# Redesigning a nanobody against a DNA methyltransferase

Our target is a DNA methyltransferase from the Terrabacteria group, or possibly one domain of it: MNRKTLFNRYLLNLTEVARRGDAREESFYTSLEDLLEQVAQATGRAHVHVTTLPKSTEAGNPDFRLWNGTDSIIGYIEAKNPVQENLDHIETSEQLHRYRWTFPNLILTNFLEFRLYRDGELVDSVLAARPYVLNQLRAAPPLENADKLWDLLERALAESK

Our starting binder is this nanobody, numbered sequentially rather than by an antibody scheme: QVQLQESGGGLVQAGGSLRLSCAASGRTSSIIKMGWFRQAPGKEREFVAAINWSDGSTNYADSVKGRFTISRDNAKNTVYLQMNSLKPEDTAVYYCAAVTEEGIDHFEYYWGQGTQVTVSS

Computed backbone of the complex, before any changes:
Amino acid sequence: MNRKTLFNRYLLNLTEVARRGDAREESFYTSLEDLLEQVAQATGRAHVHVTTLPKSTEAGNPDFRLWNGTDSIIGYIEAKNPVQENLDHIETSEQLHRYRWTFPNLILTNFLEFRLYRDGELVDSVLAARPYVLNQLRAAPPLENADKLWDLLERALAESK
Amino acid sequence: QVQLQESGGGLVQAGGSLRLSCAASGRTSSIIKMGWFRQAPGKEREFVAAINWSDGSTNYADSVKGRFTISRDNAKNTVYLQMNSLKPEDTAVYYCAAVTEEGIDHFEYYWGQGTQVTVSS
């Protein structure tokens, strides 16, 4: 499957969810799970599982766990509603500081921008599409940076330690 | 339930050194990392250093790399922050932190009361 075709399908899925009018952050989770599983399959990592974690009243869980299918956790993902267009504020938040130092492999995303942290340090950031097109225009945003997004996701799915 | 008690803060001249300590007590067997955060007036609390409890590996904020060293005493459930070559911009309240894993994907965070570090120019 072509990288651009896969990502454009992802963006269309996000748009379909957004157009329902009652979407919450969790409404977009399946689209991201599907994307990550398809990238894992296409990169020879079909054994990697993406697990949505339950929301807790205790503020200690990211939204997703990446599992190698046998004996170890690859990493975690914290997702924000796409309407949260400025991830800089999230990146410096107390919650994100706790996650960055707790988890050696972490992604922060609003489903359109992806930031990869290793051992608390930002190591890559990719904007895949413009949030305002999705949020304000309720349209499928044009795909940007497809190859960089692929590289970021492949790194995030790889066992680093 | 983990209780954290910090000590070692104070006033020091720029270029000087200071050593912070943090003792953990209570249900310490589920601690997976301990570390230090700091908060300067008017700023958000920021990460300084952490040490992984199982393998002793360490992480540092870029602003302190090469100047600060985190270490631990396994027998005392205590972490230390050795702060060398201190700068006025290191002035902050320093908080000890611990994270426990209470179950799969279930993490709890604990904080000390904070200790003031003031670096005069």

Every structure and every effect on binding that follows is a computational prediction, not a measurement.

## 1. D105G + F107W

Put simply, D105G + F107W is predicted to make this binder stick less tightly than the template, our best design so far, which for now remains the starting nanobody.

In the binder's CDR3 loop, Asp105 forms a salt bridge with target Arg65 and hydrogen-bonds to target Tyr76, while Phe107 rests against target Tyr76 and Phe103. Glycine removes the charge and tryptophan adds bulk, so either could be responsible.

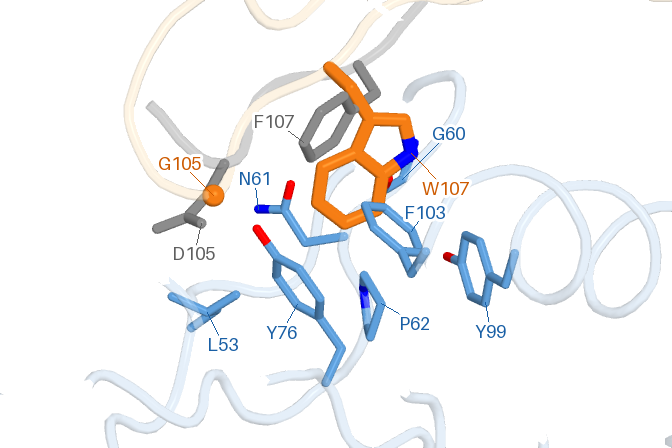
D105G + F107W, with old side chains in gray, new ones in orange, and target residues including Asn61, Tyr76 and Phe103 in blue. Only one of the repeated predictions is pictured each time, with dashes for its possible hydrogen bonds; the description keeps to bonds found in a majority of the models.

## 2. A97V

It seems from the prediction that the A97V variant binds about as strongly as the template, so we keep alanine.

Binder Ala97, at the base of CDR3, lies against target Trp101. Valine is larger, yet makes no consistent contact with the target, which suggests that this particular contact contributes little.

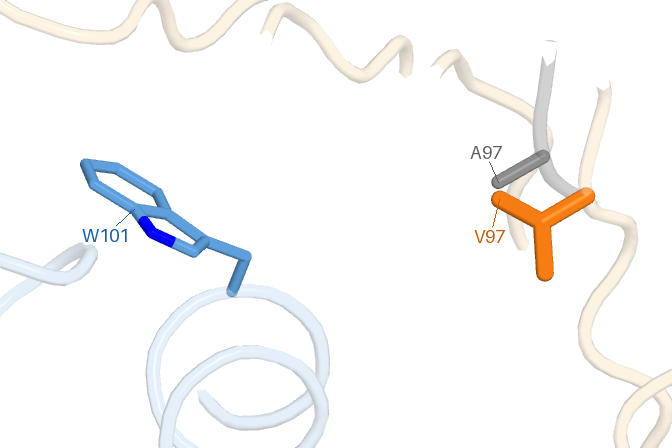
A97V beside target Trp101.

## 3. N59R + D105L + Y109V

Per the model, binding after N59R + D105L + Y109V moves downward, and the template stands.

In the binder, Asn59 of CDR2 hydrogen-bonds to the backbone of target Asp119, Asp105 pairs with target Arg65, and Tyr109 of CDR3 hydrogen-bonds to target Thr102. The candidate has no reliable placement on the target. Leucine and valine cannot supply those polar side-chain interactions, a plausible cost, though the arginine may also contribute.

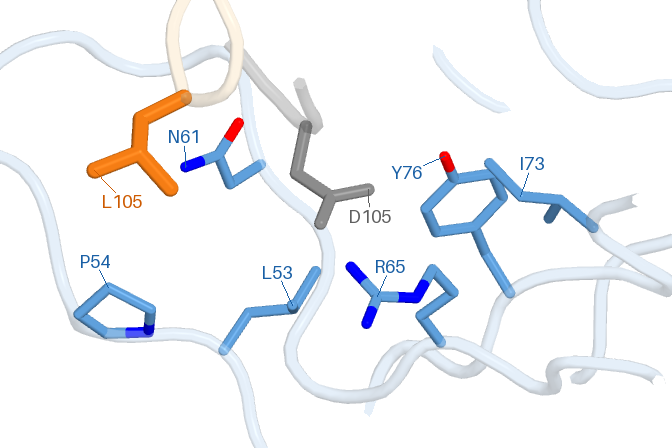
D105L, laid onto the template's pose, near target Leu53, Arg65 and Tyr76.

## 4. M34L + N52D + H106N

Put simply, M34L + N52D + H106N is expected to make the binder stick more tightly, and this candidate becomes the template.

Binder residue 34, in CDR1, only grazes target Trp101 before and after. Residue 52, in CDR2, has no lasting contact in either form, and residue 106, in CDR3, gives up a faint touch on target Asn61. These direct contacts don't explain the gain.

Elsewhere, binder Arg45 now meets target Glu94, the backbone of binder Phe47 hydrogen-bonds to target His97, and binder Phe107 reaches target Thr102, whose backbone loses a hydrogen bond from binder Lys33. Perhaps the nanobody settles a little differently, but we can't credit any one substitution.

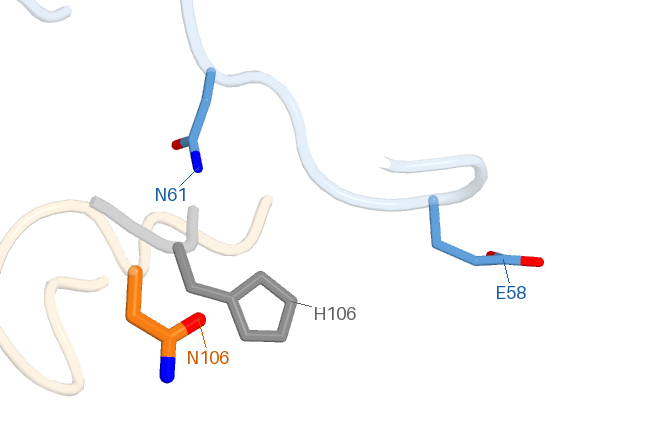
H106N near target Glu58 and Asn61.

## 5. A98D + Y109H

It seems that the A98D + Y109H variant, as modelled, binds far less strongly than the template, so we set it aside.

Binder Ala98 just brushes target Trp101, while binder Tyr109 lies against target Arg98 and Trp101 and bonds to target Thr102. No dependable complex emerges afterward. Aspartate may bury a charge at the base of CDR3, and the shorter histidine may fail to reach tyrosine's partners.

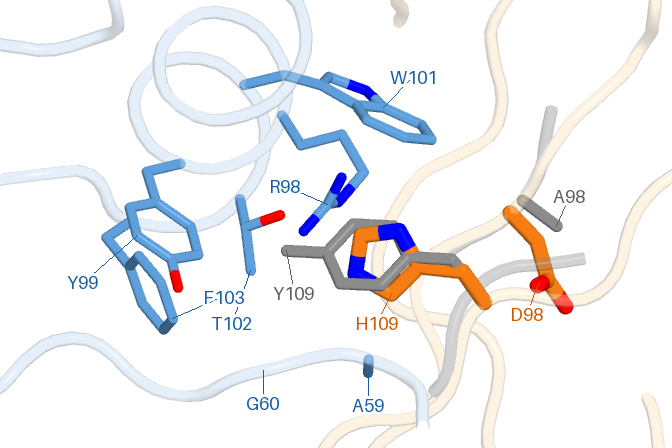
A98D + Y109H with target Arg98, Trp101 and Thr102.

## 6. D105E + Y109N

Per the model, binding after D105E + Y109N falls far below the template's, and neither substitution is kept.

Glutamate preserves the charge of binder Asp105, but its extra carbon could misalign the bonds to target Arg65 and Tyr76. Asparagine at binder position 109 removes the ring that covered target Arg98 and Trp101. With the new pose uncertain, both explanations remain open.

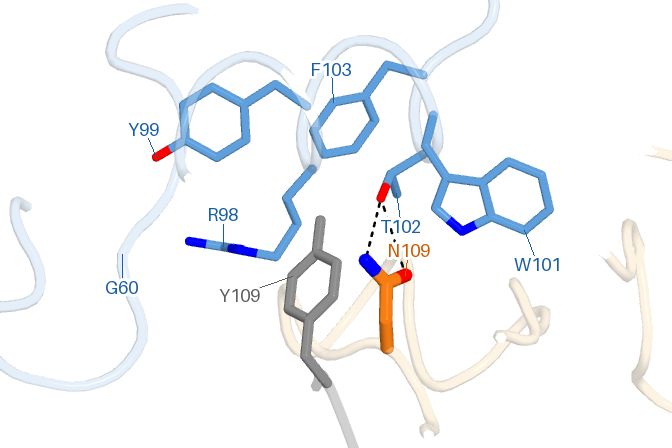
Y109N near target Arg98, Trp101 and Thr102.

## 7. A50Q

Put simply, A50Q is predicted to loosen the binder's hold greatly, so the template stays.

Here we can pin the result on a single substitution. Binder Ala50, in CDR2, sets its methyl group against target Trp101, and with glutamine there is no convincing docked arrangement. The new side chain may be too long for that space, too polar, or both.

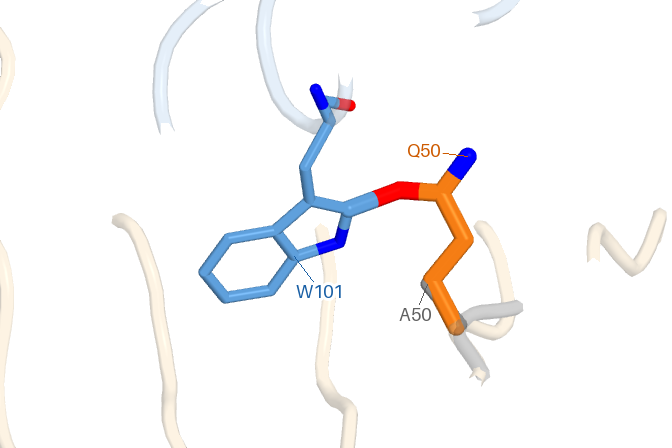
A50Q beside target Trp101.

## 8. L34M + F107S + Y109F

The L34M + F107S + Y109F variant seems, by computation, to bind much less strongly than the template, and we leave it behind.

Binder residue 34, at the fringe of target Trp101, returns to methionine. Serine removes the binder ring that met target Tyr76, Thr102 and Phe103, and phenylalanine lacks the hydroxyl that tyrosine could offer target Thr102. The new contacts are unresolved, so the lost ring is a likely contributor but an unproven one.

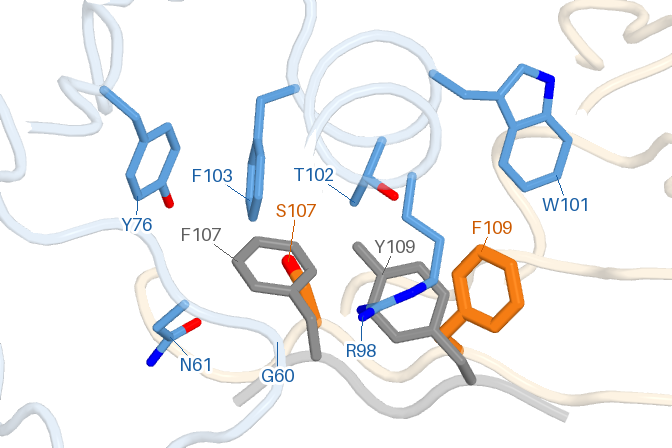
F107S + Y109F among target Tyr76, Arg98, Thr102 and Phe103.

## 9. I32V + A50L

Per the model, binding after I32V + A50L moves sharply downward, leaving the template in place.

Binder Ile32, in CDR1, hardly reaches target Thr102, whereas binder Ala50 sits directly on target Trp101. Leucine should suit an aromatic neighbor chemically, yet this candidate finds no clear pose. Taken with glutamine, that points toward size at position 50, although I32V could share the blame.

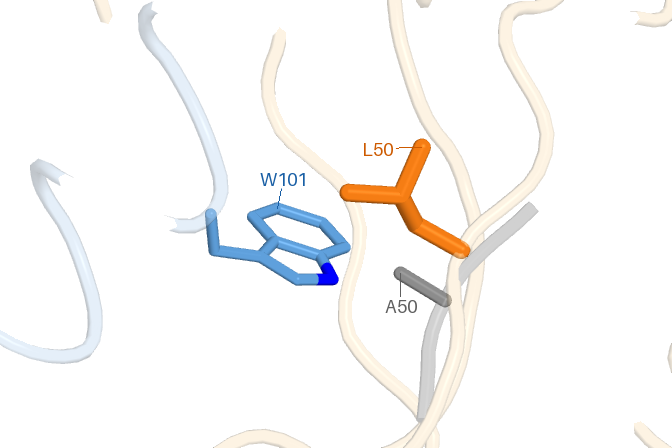
A50L beside target Trp101.

## 10. L34M + D52K + I104L

Put simply, L34M + D52K + I104L makes the modelled binder stick far less tightly, and we keep the template.

Binder Leu34 and Ile104 only skim target Trp101 and Arg65, respectively, and binder Asp52 has no regular partner on the target. The candidate can't be placed reliably, and such sparse contacts don't explain so large a loss. The charge reversal or a change in loop shape might.

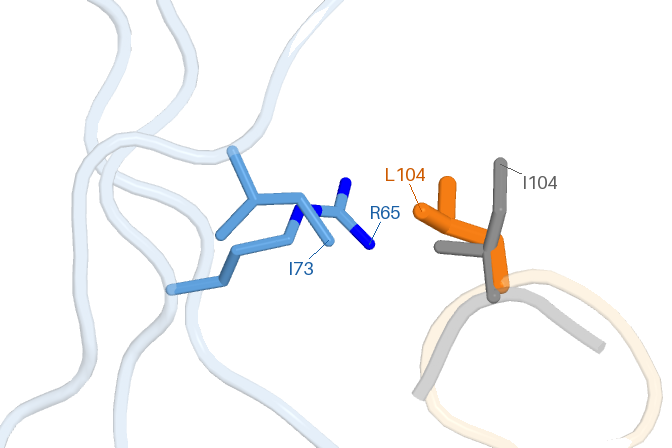
I104L near target Arg65 and Ile73.

## 11. E101Q + F107Y

It seems from the prediction that the E101Q + F107Y variant binds more strongly than the template, so we carry both substitutions forward.

Binder Tyr107 keeps phenylalanine's packing against target Tyr76, Thr102 and Phe103, and adds a hydrogen bond to that Tyr76. Nearby, binder Ile104 now leans on target Ile73. Keeping the ring while adding a hydroxyl is an appealing explanation. Still, although binder residue 101 has no stable target contact before or after, removing its charge could matter too.

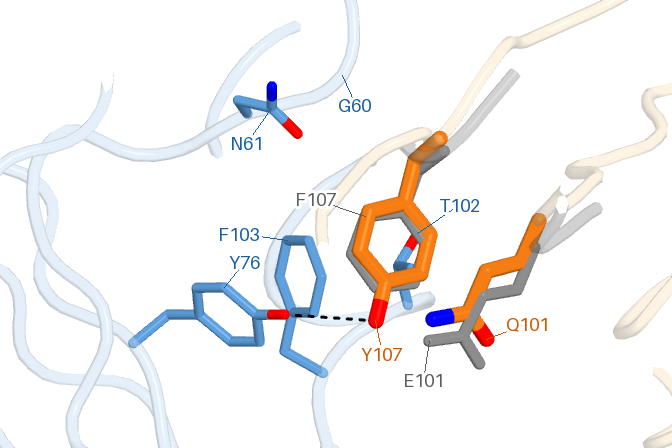
E101Q + F107Y with target Tyr76, Thr102 and Phe103.

## 12. K33R + D105N + Y109S

Per the model, binding after K33R + D105N + Y109S drops steeply, and the template is unchanged.

Binder Lys33, in CDR1, lies along target Trp101 and hydrogen-bonds to its backbone, where arginine's broader tip may fit poorly. Asparagine cannot make the salt bridge to target Arg65, and serine can hardly span target Gly60, Arg98 and Trp101 as binder Tyr109 does. No trustworthy pose emerges to help separate these effects.

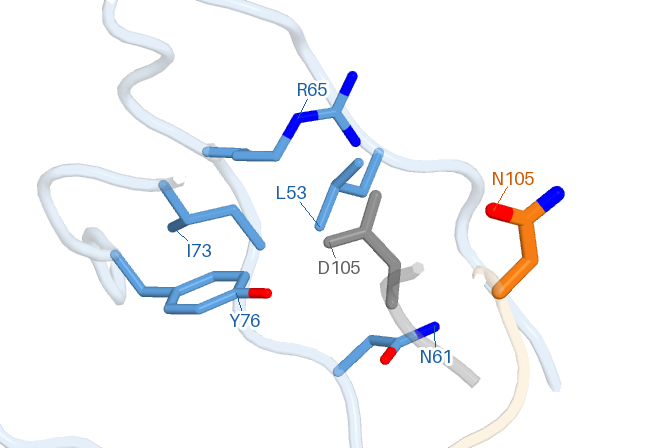
D105N, laid onto the template's pose, near target Asn61, Arg65 and Tyr76.

## 13. A50W

Put simply, A50W is expected to make the binder stick much less tightly, so we discard it.

Like alanine, the new tryptophan contacts target Trp101. But in the binder's framework, Glu44 parts from target Ser93, and the Phe47 backbone loses its hydrogen bond to target His97. The large ring may keep its local contact while wedging neighboring surfaces apart.

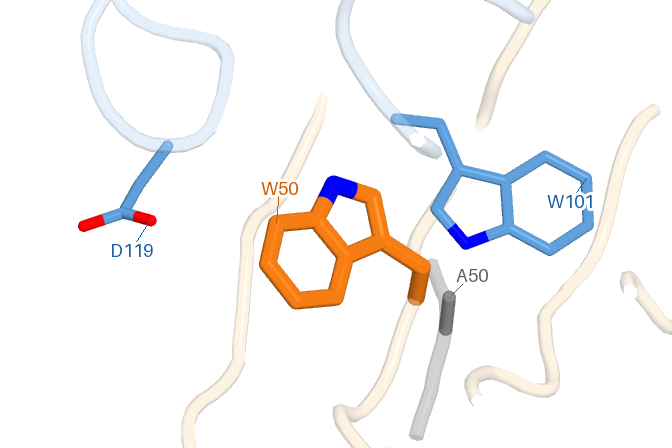
A50W with target Trp101 and Asp119.

## 14. K33Q + G35D + Y109F

The K33Q + G35D + Y109F variant seems, as modelled, to bind far less strongly than the template, which we retain.

All three binder positions border target Trp101, Gly35 only lightly, and the candidate has no well-defined binding mode. Aspartate may push bulk and charge toward that ring. Glutamine may not reproduce lysine's contacts, and phenylalanine again lacks a hydroxyl for target Thr102.

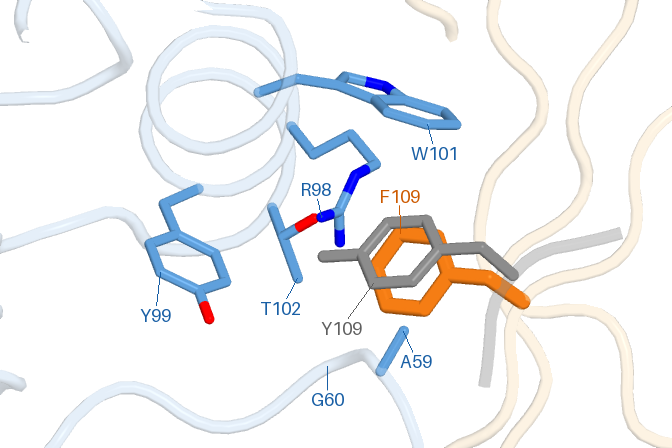
Y109F, laid onto the template's pose, near target Arg98, Trp101 and Thr102.

## 15. V99F

Per the model, V99F sends binding far below the template's, so valine stays.

Binder Val99, in CDR3, is another compact side chain against target Trp101. Phenylalanine is also hydrophobic, yet the complex becomes uncertain. The likeliest reading is that there is no room here for a ring.

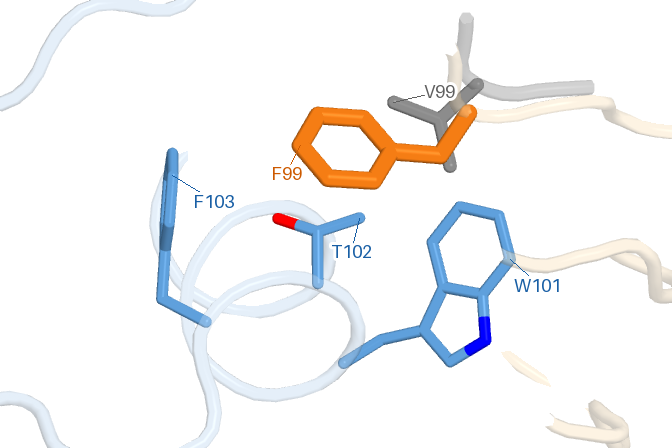
V99F near target Trp101, Thr102 and Phe103.

## 16. A50G

Put simply, A50G is predicted to make the binder stick more tightly, and we adopt it.

Where alanine pressed on target Trp101, glycine scarcely meets it. Binder Lys33 gains packing against target Thr102, while binder Tyr109 loses its packing against target Trp101. Since every candidate with a larger residue at position 50 fares much worse, we can infer that the target's ring benefits from extra room.

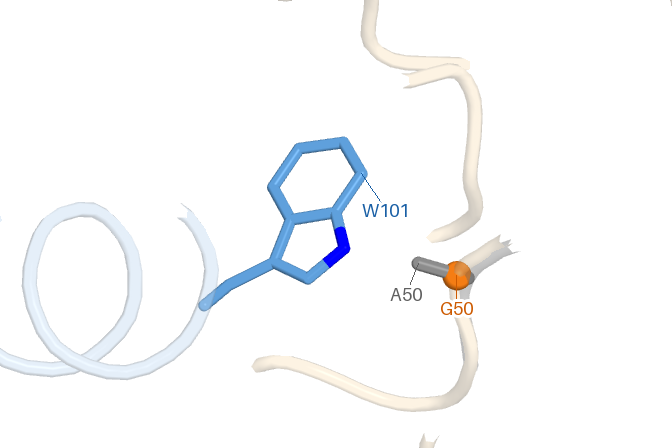
A50G beside target Trp101.

## What this target wants from a binder

Our best design carries M34L + A50G + N52D + E101Q + H106N + F107Y and is predicted to bind far better than the start: QVQLQESGGGLVQAGGSLRLSCAASGRTSSIIKLGWFRQAPGKEREFVAGIDWSDGSTNYADSVKGRFTISRDNAKNTVYLQMNSLKPEDTAVYYCAAVTQEGIDNYEYYWGQGTQVTVSS

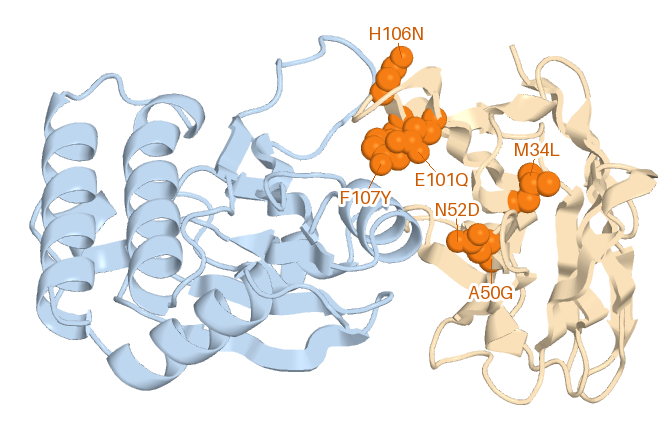
The final complex, with the target in pale blue, the binder in pale orange, and side chains that differ from the start as orange spheres.

The predictions favor a roomy, largely nonpolar cradle for target Trp101, lined by binder Phe37, Phe47, Ala97, Val99 and the long chain of Lys33. Glycine does best among the residues tried at binder position 50, while position 97 tolerates valine.

In the binder's CDR3, they favor Ile104 against target Arg65, Trp67 and Ile73, and the short, acidic Asp105 paired with target Arg65. Tyrosines at 107 and 109 combine ring packing with hydrogen bonds to target Tyr76 and Thr102, respectively. These preferences are less certain, because those positions only ever change alongside others.

The binder's framework also takes part, though we never vary it. Residues 44 to 47 meet target Ser93, Glu94 and His97, and Trp111 rests on target Arg98. Binder Arg45 and Lys65 form salt bridges with target Glu94 and Glu121, respectively.

Above all, the predictions argue against bulk at binder positions 50 and 99. More tentatively, they argue against new acidic side chains beside target Trp101, and against giving up binder Asp105 or Tyr109.